Scientist: The target is an integrase from Gammaproteobacteria, possibly just one domain of it.

Target sequence: MAVNLTETAIRALKAKKTSFYVWSNSSQRGTGRLGVKVQSSGSKIFYFRYYVEKGKKERFIQLGIWPEMKLATANELAKKYGAWLIEGKDPQAELERQQFAEQQRIQLHQSQGSLKH

Starting nanobody: QVQLQESGGGLVQAGGSLRLSCAASGTTVSINAMGWYRQAPGKEREFVATIHPLGYTSYADSVKGRFTISRDNAKNTVYLQMNSLKPEDTAVYYCAVNLNTEDGRRYWGQGTQVTVSS

Where does the nanobody sit?

Colleague: On a surface formed by helices, neighbouring strands and a loop. With each chain numbered sequentially, not by an antibody scheme, binder CDR1 and CDR2 meet the helices, CDR3 reaches the strands, and framework Y37 and F47 lie against target loop residue E68. Every structure and outcome here is computed, and none is measured.

Scientist: Each change is to the binder, and we compare each variant with the parent, the best design so far. Does H52F/R106E improve affinity?

Colleague: No, predicted affinity drops sharply. In the parent, CDR2's H52 rests against target L77, and CDR3's R106 grazes target I65 and E68. The variant has no reliable placement. Glutamate might repel E68, or phenylalanine might fit poorly, but the two can't be separated.

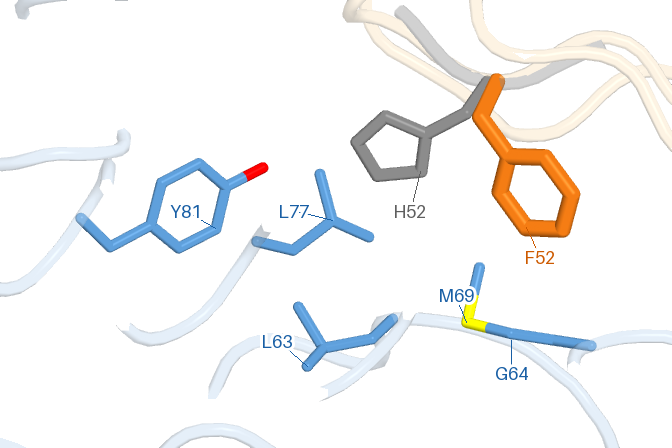
H52F laid onto the parent's pose near target M69, L77 and Y81, with the old side chain gray, the new one orange and target residues blue. The close-ups each come from a single predicted structure, whose polar contacts are dashed; some don't hold up in repeat predictions, and the text doesn't count them.

Scientist: Would Y56L/L99D be a stronger or a weaker candidate?

Colleague: Much weaker, the predictions suggest. Binder Y56 in CDR2 covers target T73, E76 and L77, while L99 in CDR3 only brushes target Q62. The new complex is too uncertain to read, though leucine plausibly lacks the ring's broad face for covering a helix.

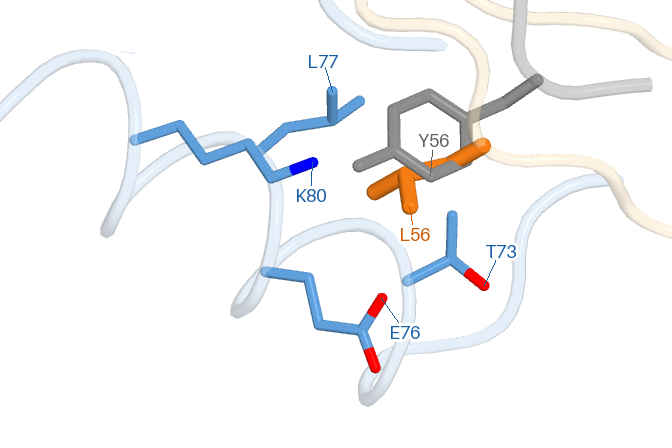
Y56L beside target T73, E76, L77 and K80.

Scientist: So if I introduce L54Y/G104L, does binding go down?

Colleague: Yes, it is predicted to drop steeply. Binder L54 in CDR2 nestles among target L77, K80, Y81 and L95, and G104 in CDR3 skims target Y47 and Q62. No dependable arrangement emerges for the variant. Tyrosine may be too bulky for that greasy niche, although G104L could contribute.

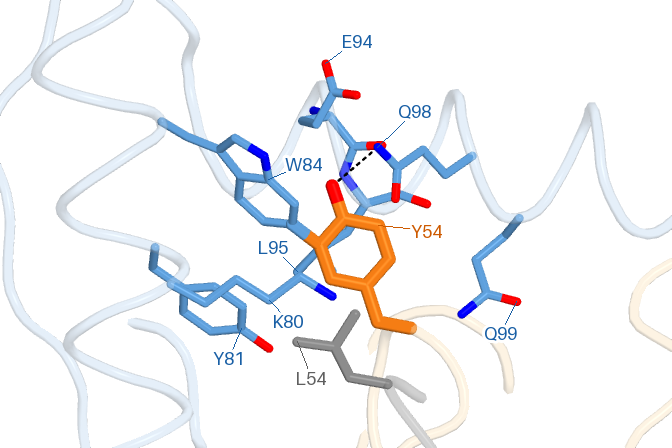
L54Y among target K80, Y81, W84 and L95.

Scientist: Can you tell me whether N100L improves affinity?

Colleague: Yes, predicted affinity improves. The CDR3 asparagine only lightly touches target F60, I61, Q62, Q92 and L95. Leucine settles against Q62, and their backbones form a hydrogen bond, so the nonpolar side chain may help seat the loop along the strand. Binder S30 and I31 lose contact with target Q99 and E96 respectively, while binder N73 gains target E102. This becomes the parent.

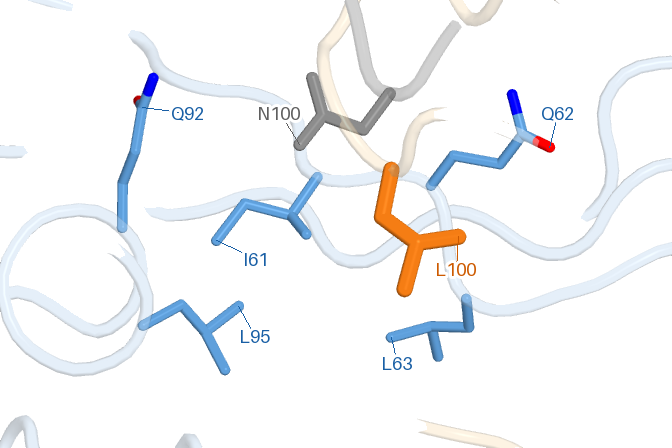
N100L near target I61, Q62 and L63.

Scientist: Is L100P/E102D stronger or weaker?

Colleague: Far weaker, by prediction. Proline has no backbone NH to donate, and binder position 100 loses both its hydrogen bond and its snug fit with target Q62. The shorter D102 in CDR3 keeps the backbone bond to target Y47 but gives up target F60. I suspect the proline, though neither change is isolated.

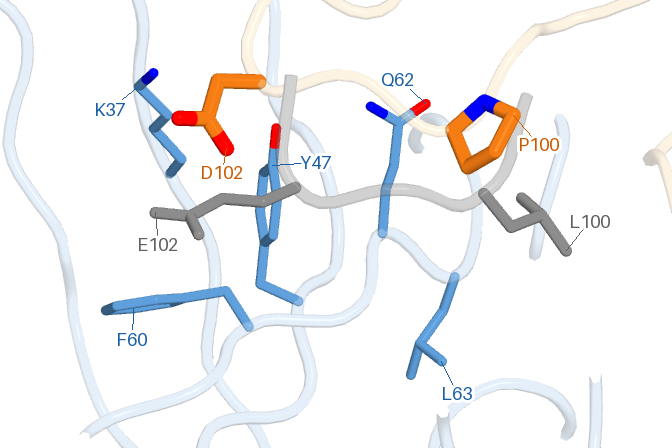
L100P/E102D near target Y47, F60 and Q62.

Scientist: If I introduce D103L/R106V, does binding fall?

Colleague: Yes, a large fall is expected. In this parent, binder R106 forms a salt bridge with target E68, and its CDR3 neighbour D103 just reaches target Y47. The variant cannot be placed with confidence. Valine can't pair with a carboxylate, which may explain part of the loss.

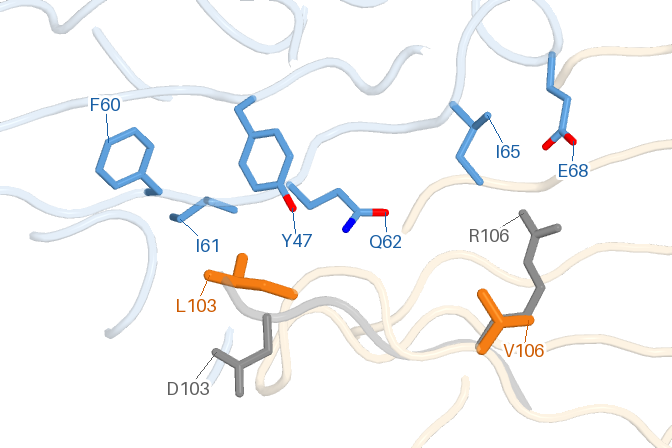
D103L/R106V laid onto the parent's pose near target Y47, I65 and E68.

Scientist: Does Y56F/S58A improve affinity?

Colleague: No, computed affinity drops. Each change removes a hydroxyl from CDR2. F56 still covers target T73, E76 and L77 but misses K80, which the tyrosine reaches in this parent. A58 cannot make serine's hydrogen bond to the backbone of target E68. Either loss could matter.

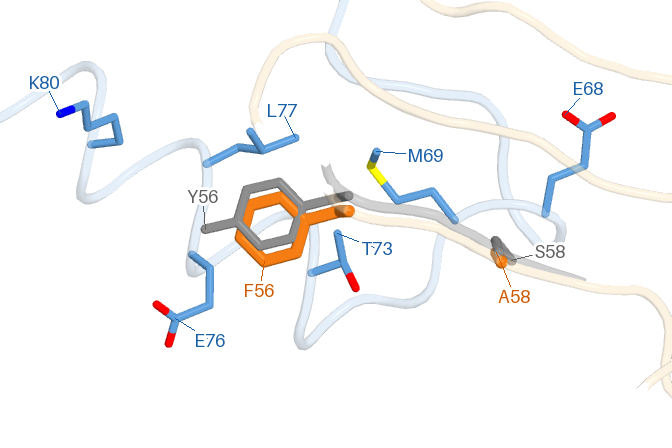
Y56F/S58A beside target E68, T73, E76, L77 and K80.

Scientist: Would H52Q/L54T make a stronger or a weaker candidate?

Colleague: A much weaker one, it seems from the predictions. Binder H52 leans on target L77, and L54 now contacts target L77, K80, Y81 and W84. The variant's position is unresolved. Glutamine and threonine probably offer this largely hydrophobic patch too little nonpolar surface.

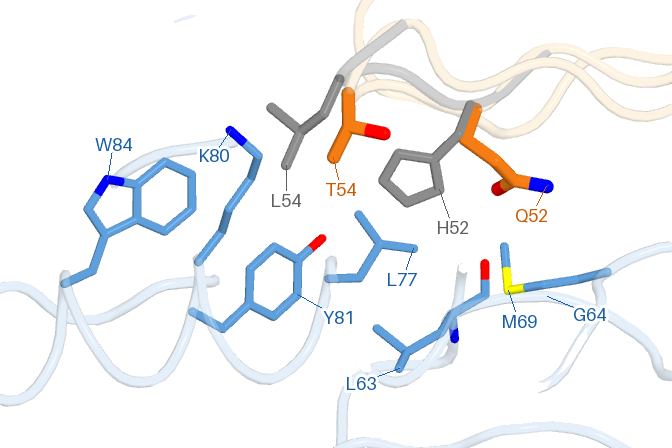
H52Q/L54T laid onto the parent's pose near target L77, K80, Y81 and W84.

Scientist: So with S58N/T101N, does binding go down?

Colleague: No, it is predicted to hold about steady. Binder N58 preserves the hydrogen bond to target E68's backbone and adds contact with target K70. In CDR3, T101's faint contact with target Y47 and Q62 disappears, and binder E102 moves its backbone bond from Y47 to Q62. Gains and losses may cancel, and the parent stays.

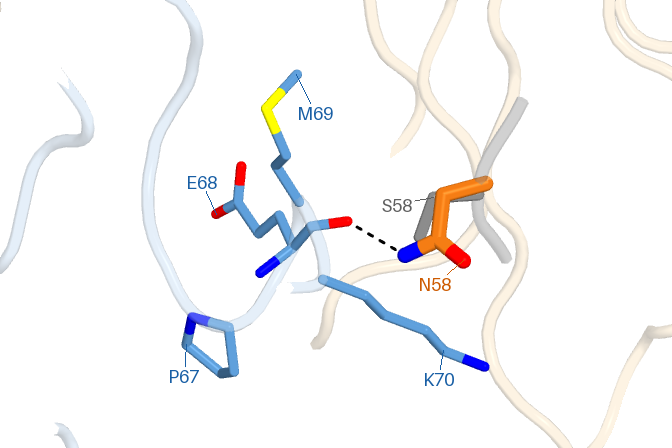
S58N beside target E68, M69 and K70.

Scientist: Does S58H/G104N raise affinity?

Colleague: No, predicted affinity falls a long way. Binder H58 lies against target E68 and K70 but lacks the backbone hydrogen bond that serine and asparagine make. N104 only skims target Q39, I45 and Q62, and binder E102 lets go of target Y47 and F60. The ring may be poorly shaped for that bond, but either change could be responsible.

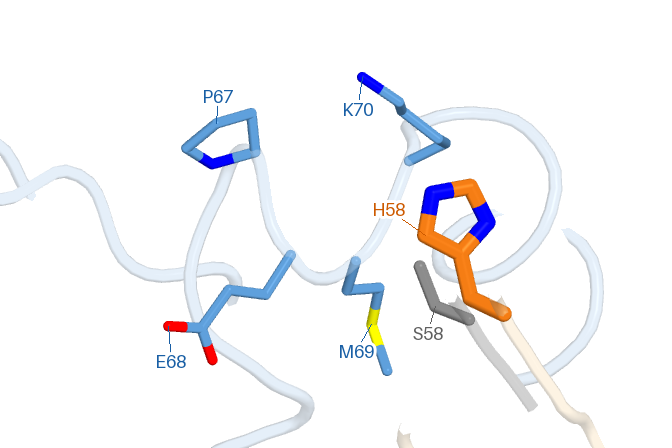
S58H beside target E68, M69 and K70.

Scientist: Is Y56H/L99S a stronger or a weaker candidate?

Colleague: Weaker, according to the predictions. Binder H56 keeps target T73 but loses E76, L77 and K80. CDR3 gains polar contacts: the backbones of S99 and G104 bond to target Q62, and D103 pairs with target K37. These apparently don't offset the losses, which include binder E102's bond to target Y47.

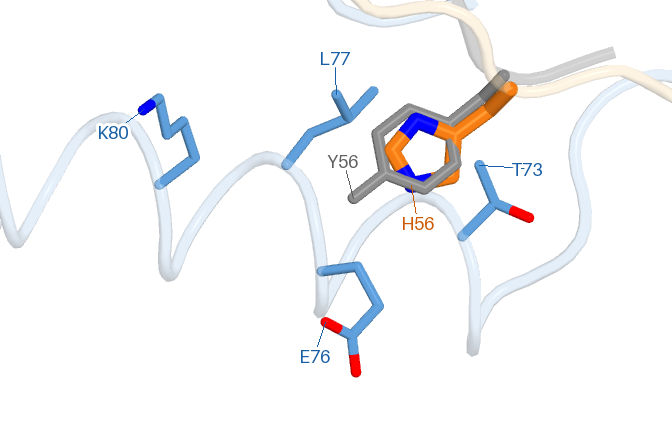
Y56H beside target T73, E76, L77 and K80.

Scientist: If I introduce S30D, does binding go down?

Colleague: Yes, it drops in the prediction. The CDR1 serine hardly reaches target E102, whereas aspartate rests against target Q99, bonds to it through the backbone, and hydrogen-bonds to target Q103. Binder T28 loses Q99. The contacts don't readily explain the result, though a negative charge near target E102 may be costly.

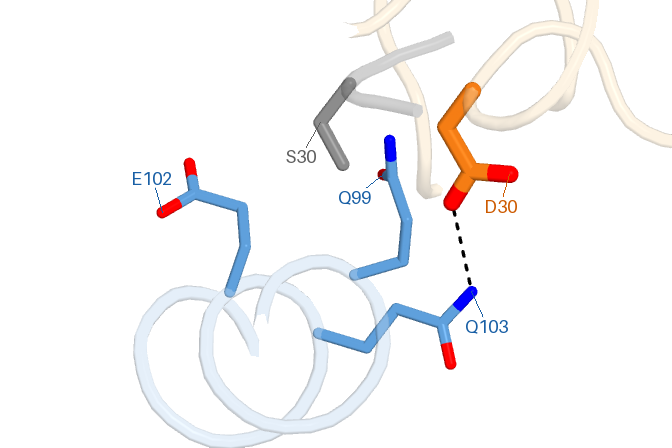
S30D near target Q99, E102 and Q103.

Scientist: Does Y56Q improve affinity?

Colleague: No, modelled affinity drops. Like histidine, glutamine at binder position 56 retains only target T73, leaving E76, L77 and K80. This change comes alone, so it is clearer evidence that the helix favors tyrosine, probably for its broad ring.

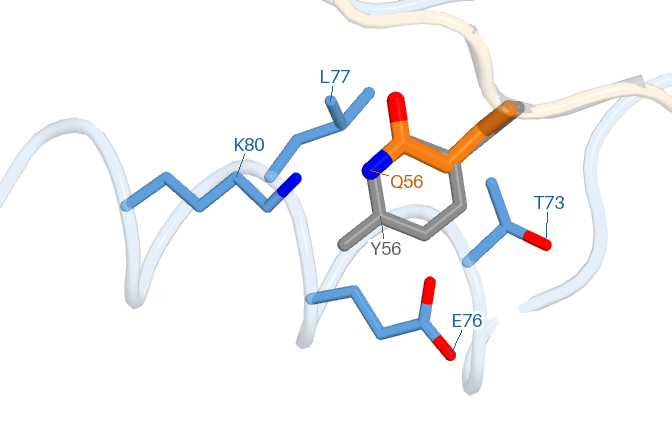
Y56Q beside target T73, E76, L77 and K80.

Scientist: Would L100T be stronger or weaker?

Colleague: Weaker, as computed. Binder T100 merely brushes target F60, I61 and Q62, and the backbone bond to Q62 is gone, although binder G104 gains one to target Y47. Like the original asparagine, this smaller polar residue seems to seat the loop less well than leucine.

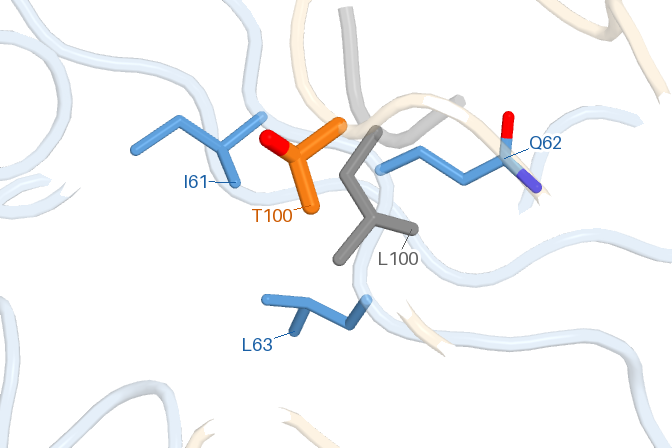
L100T near target I61, Q62 and L63.

Scientist: So if I introduce T101R/G104F, does binding go down?

Colleague: No, it is predicted to go up. Both CDR3 positions have only marginal contacts in the parent. Now R101 forms a salt bridge with target E96, while F104 lies across target I45, Q62 and I65 and bonds through its backbone to target Y47. Covering those isoleucines with a ring plausibly helps, as may the charge pair, so the credit is shared. Both carry forward into the new parent.

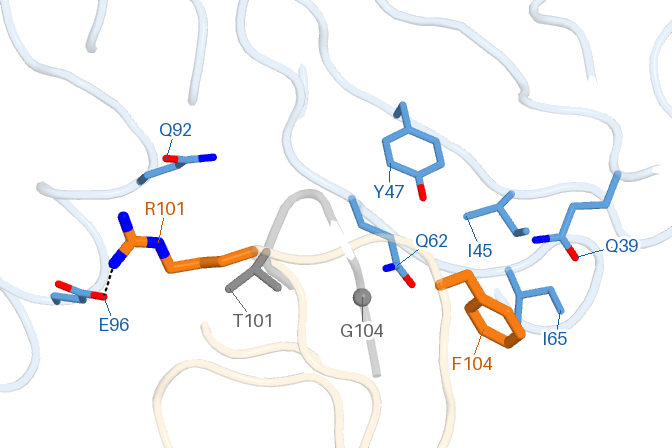
T101R/G104F near target I45, Y47, Q62, I65 and E96.

Scientist: Can you tell me whether S30I/A33N improves affinity?

Colleague: Yes, predicted affinity rises. In CDR1, S30 contacts target Q99 in this parent, and I30 extends to target E102, perhaps using the nonpolar stems of those side chains. A33 has no persistent partner, whereas N33 hydrogen-bonds to the backbone of target L63. Binder A74 also gains target I106, while L54 slips off target L77. Either change could be helping, and both join the parent.

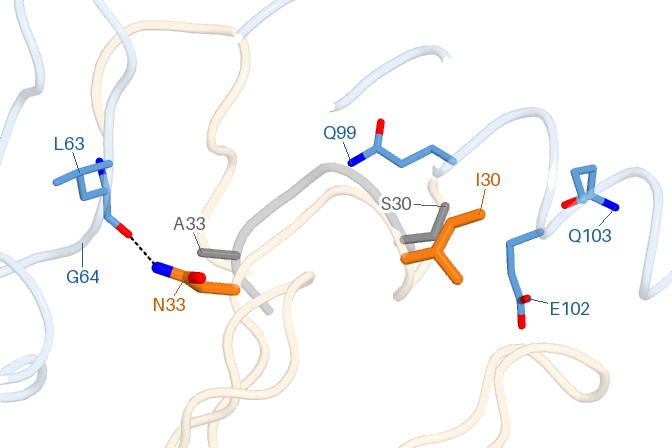
S30I/A33N near target L63, Q99 and E102.

Scientist: Would T50H/H52L be a stronger or a weaker candidate?

Colleague: Far weaker, the modelling suggests. In CDR2, T50 only grazes target E68, whereas H50 presses against E68 and M69. L52 contacts target M69 instead of histidine's partner L77, and binder S58 loses its bond to E68's backbone. The added bulk at position 50 may displace CDR2, though the two effects are entangled.

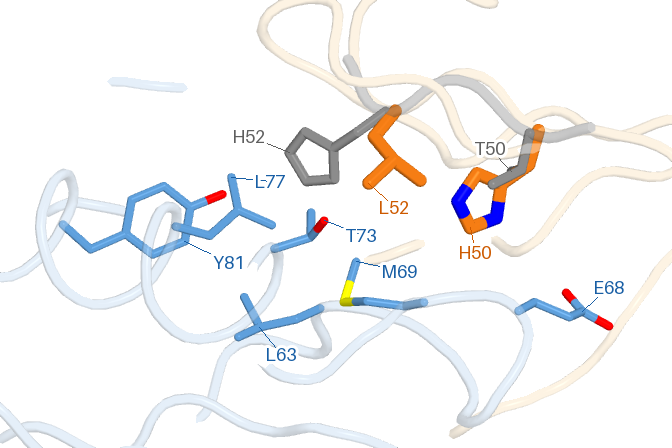
T50H/H52L near target E68, M69 and L77.

Scientist: If I introduce L54R/F104Y, does binding go down?

Colleague: Yes, the predicted drop is large. Binder L54 sits against target K80, Y81 and L95, and F104 against target I45 and I65. The variant has no trustworthy placement. Arginine would bring positive charge near K80, and tyrosine a hydroxyl toward a nonpolar patch, so either may be unwelcome.

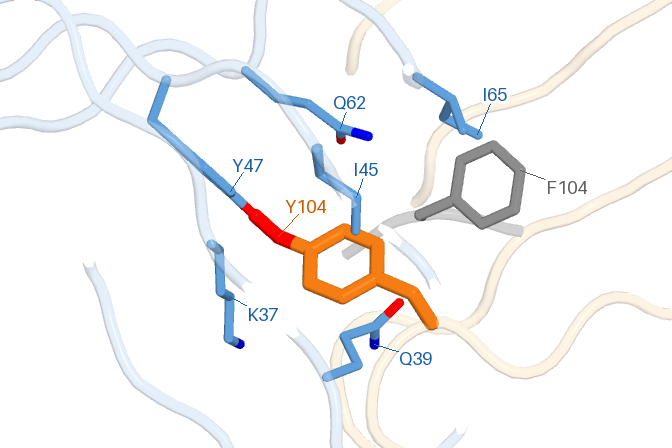
F104Y near target I45, Y47, Q62 and I65.

Scientist: Which design is best overall?

Colleague: The one carrying S30I/A33N/N100L/T101R/G104F. It is predicted to bind far better than the start, with a confidently modelled interface.

Final nanobody: QVQLQESGGGLVQAGGSLRLSCAASGTTVIINNMGWYRQAPGKEREFVATIHPLGYTSYADSVKGRFTISRDNAKNTVYLQMNSLKPEDTAVYYCAVNLLREDFRRYWGQGTQVTVSS

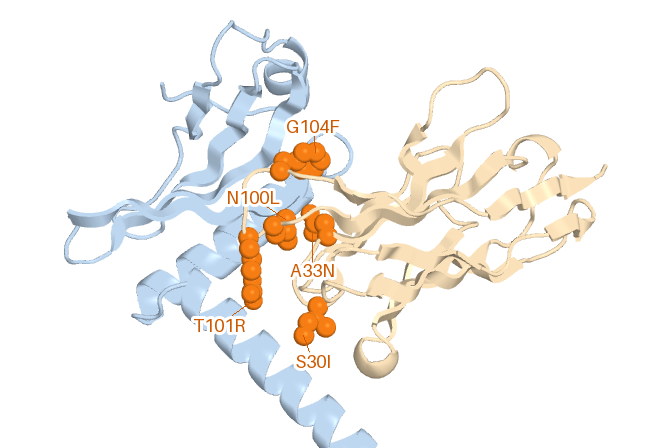
The whole final complex, with the target pale blue, the binder pale orange and side chains that differ from the start as orange spheres.

Scientist: What does this target want from a binder?

Colleague: On the helices, the predictions favor binder H52 against target L77, L54 among K80, Y81 and L95, tyrosine at 56 across T73, E76 and L77, and isoleucine at 30 against Q99 and E102. Target E68 takes hydrogen bonds from binder Y37 and from a small polar residue at 58, serine or apparently asparagine, plus a salt bridge from R106.

Along the strands, they favor binder L100 against target Q62, F104 over target I45 and I65, N33 bonding to target L63's backbone, and D103 pairing with target K37. In the final model, the backbone bonds to Q62 come from binder L99 and E102, and R101 bonds to target Q99 rather than E96, so those pairings look adaptable.

The clearest things to avoid are aspartate at binder position 30, glutamine at 56, and asparagine or threonine at 100. The predictions also discourage proline at 100, histidine at 50 or 58, and replacing H52, L54 or R106, though that evidence comes only from paired changes.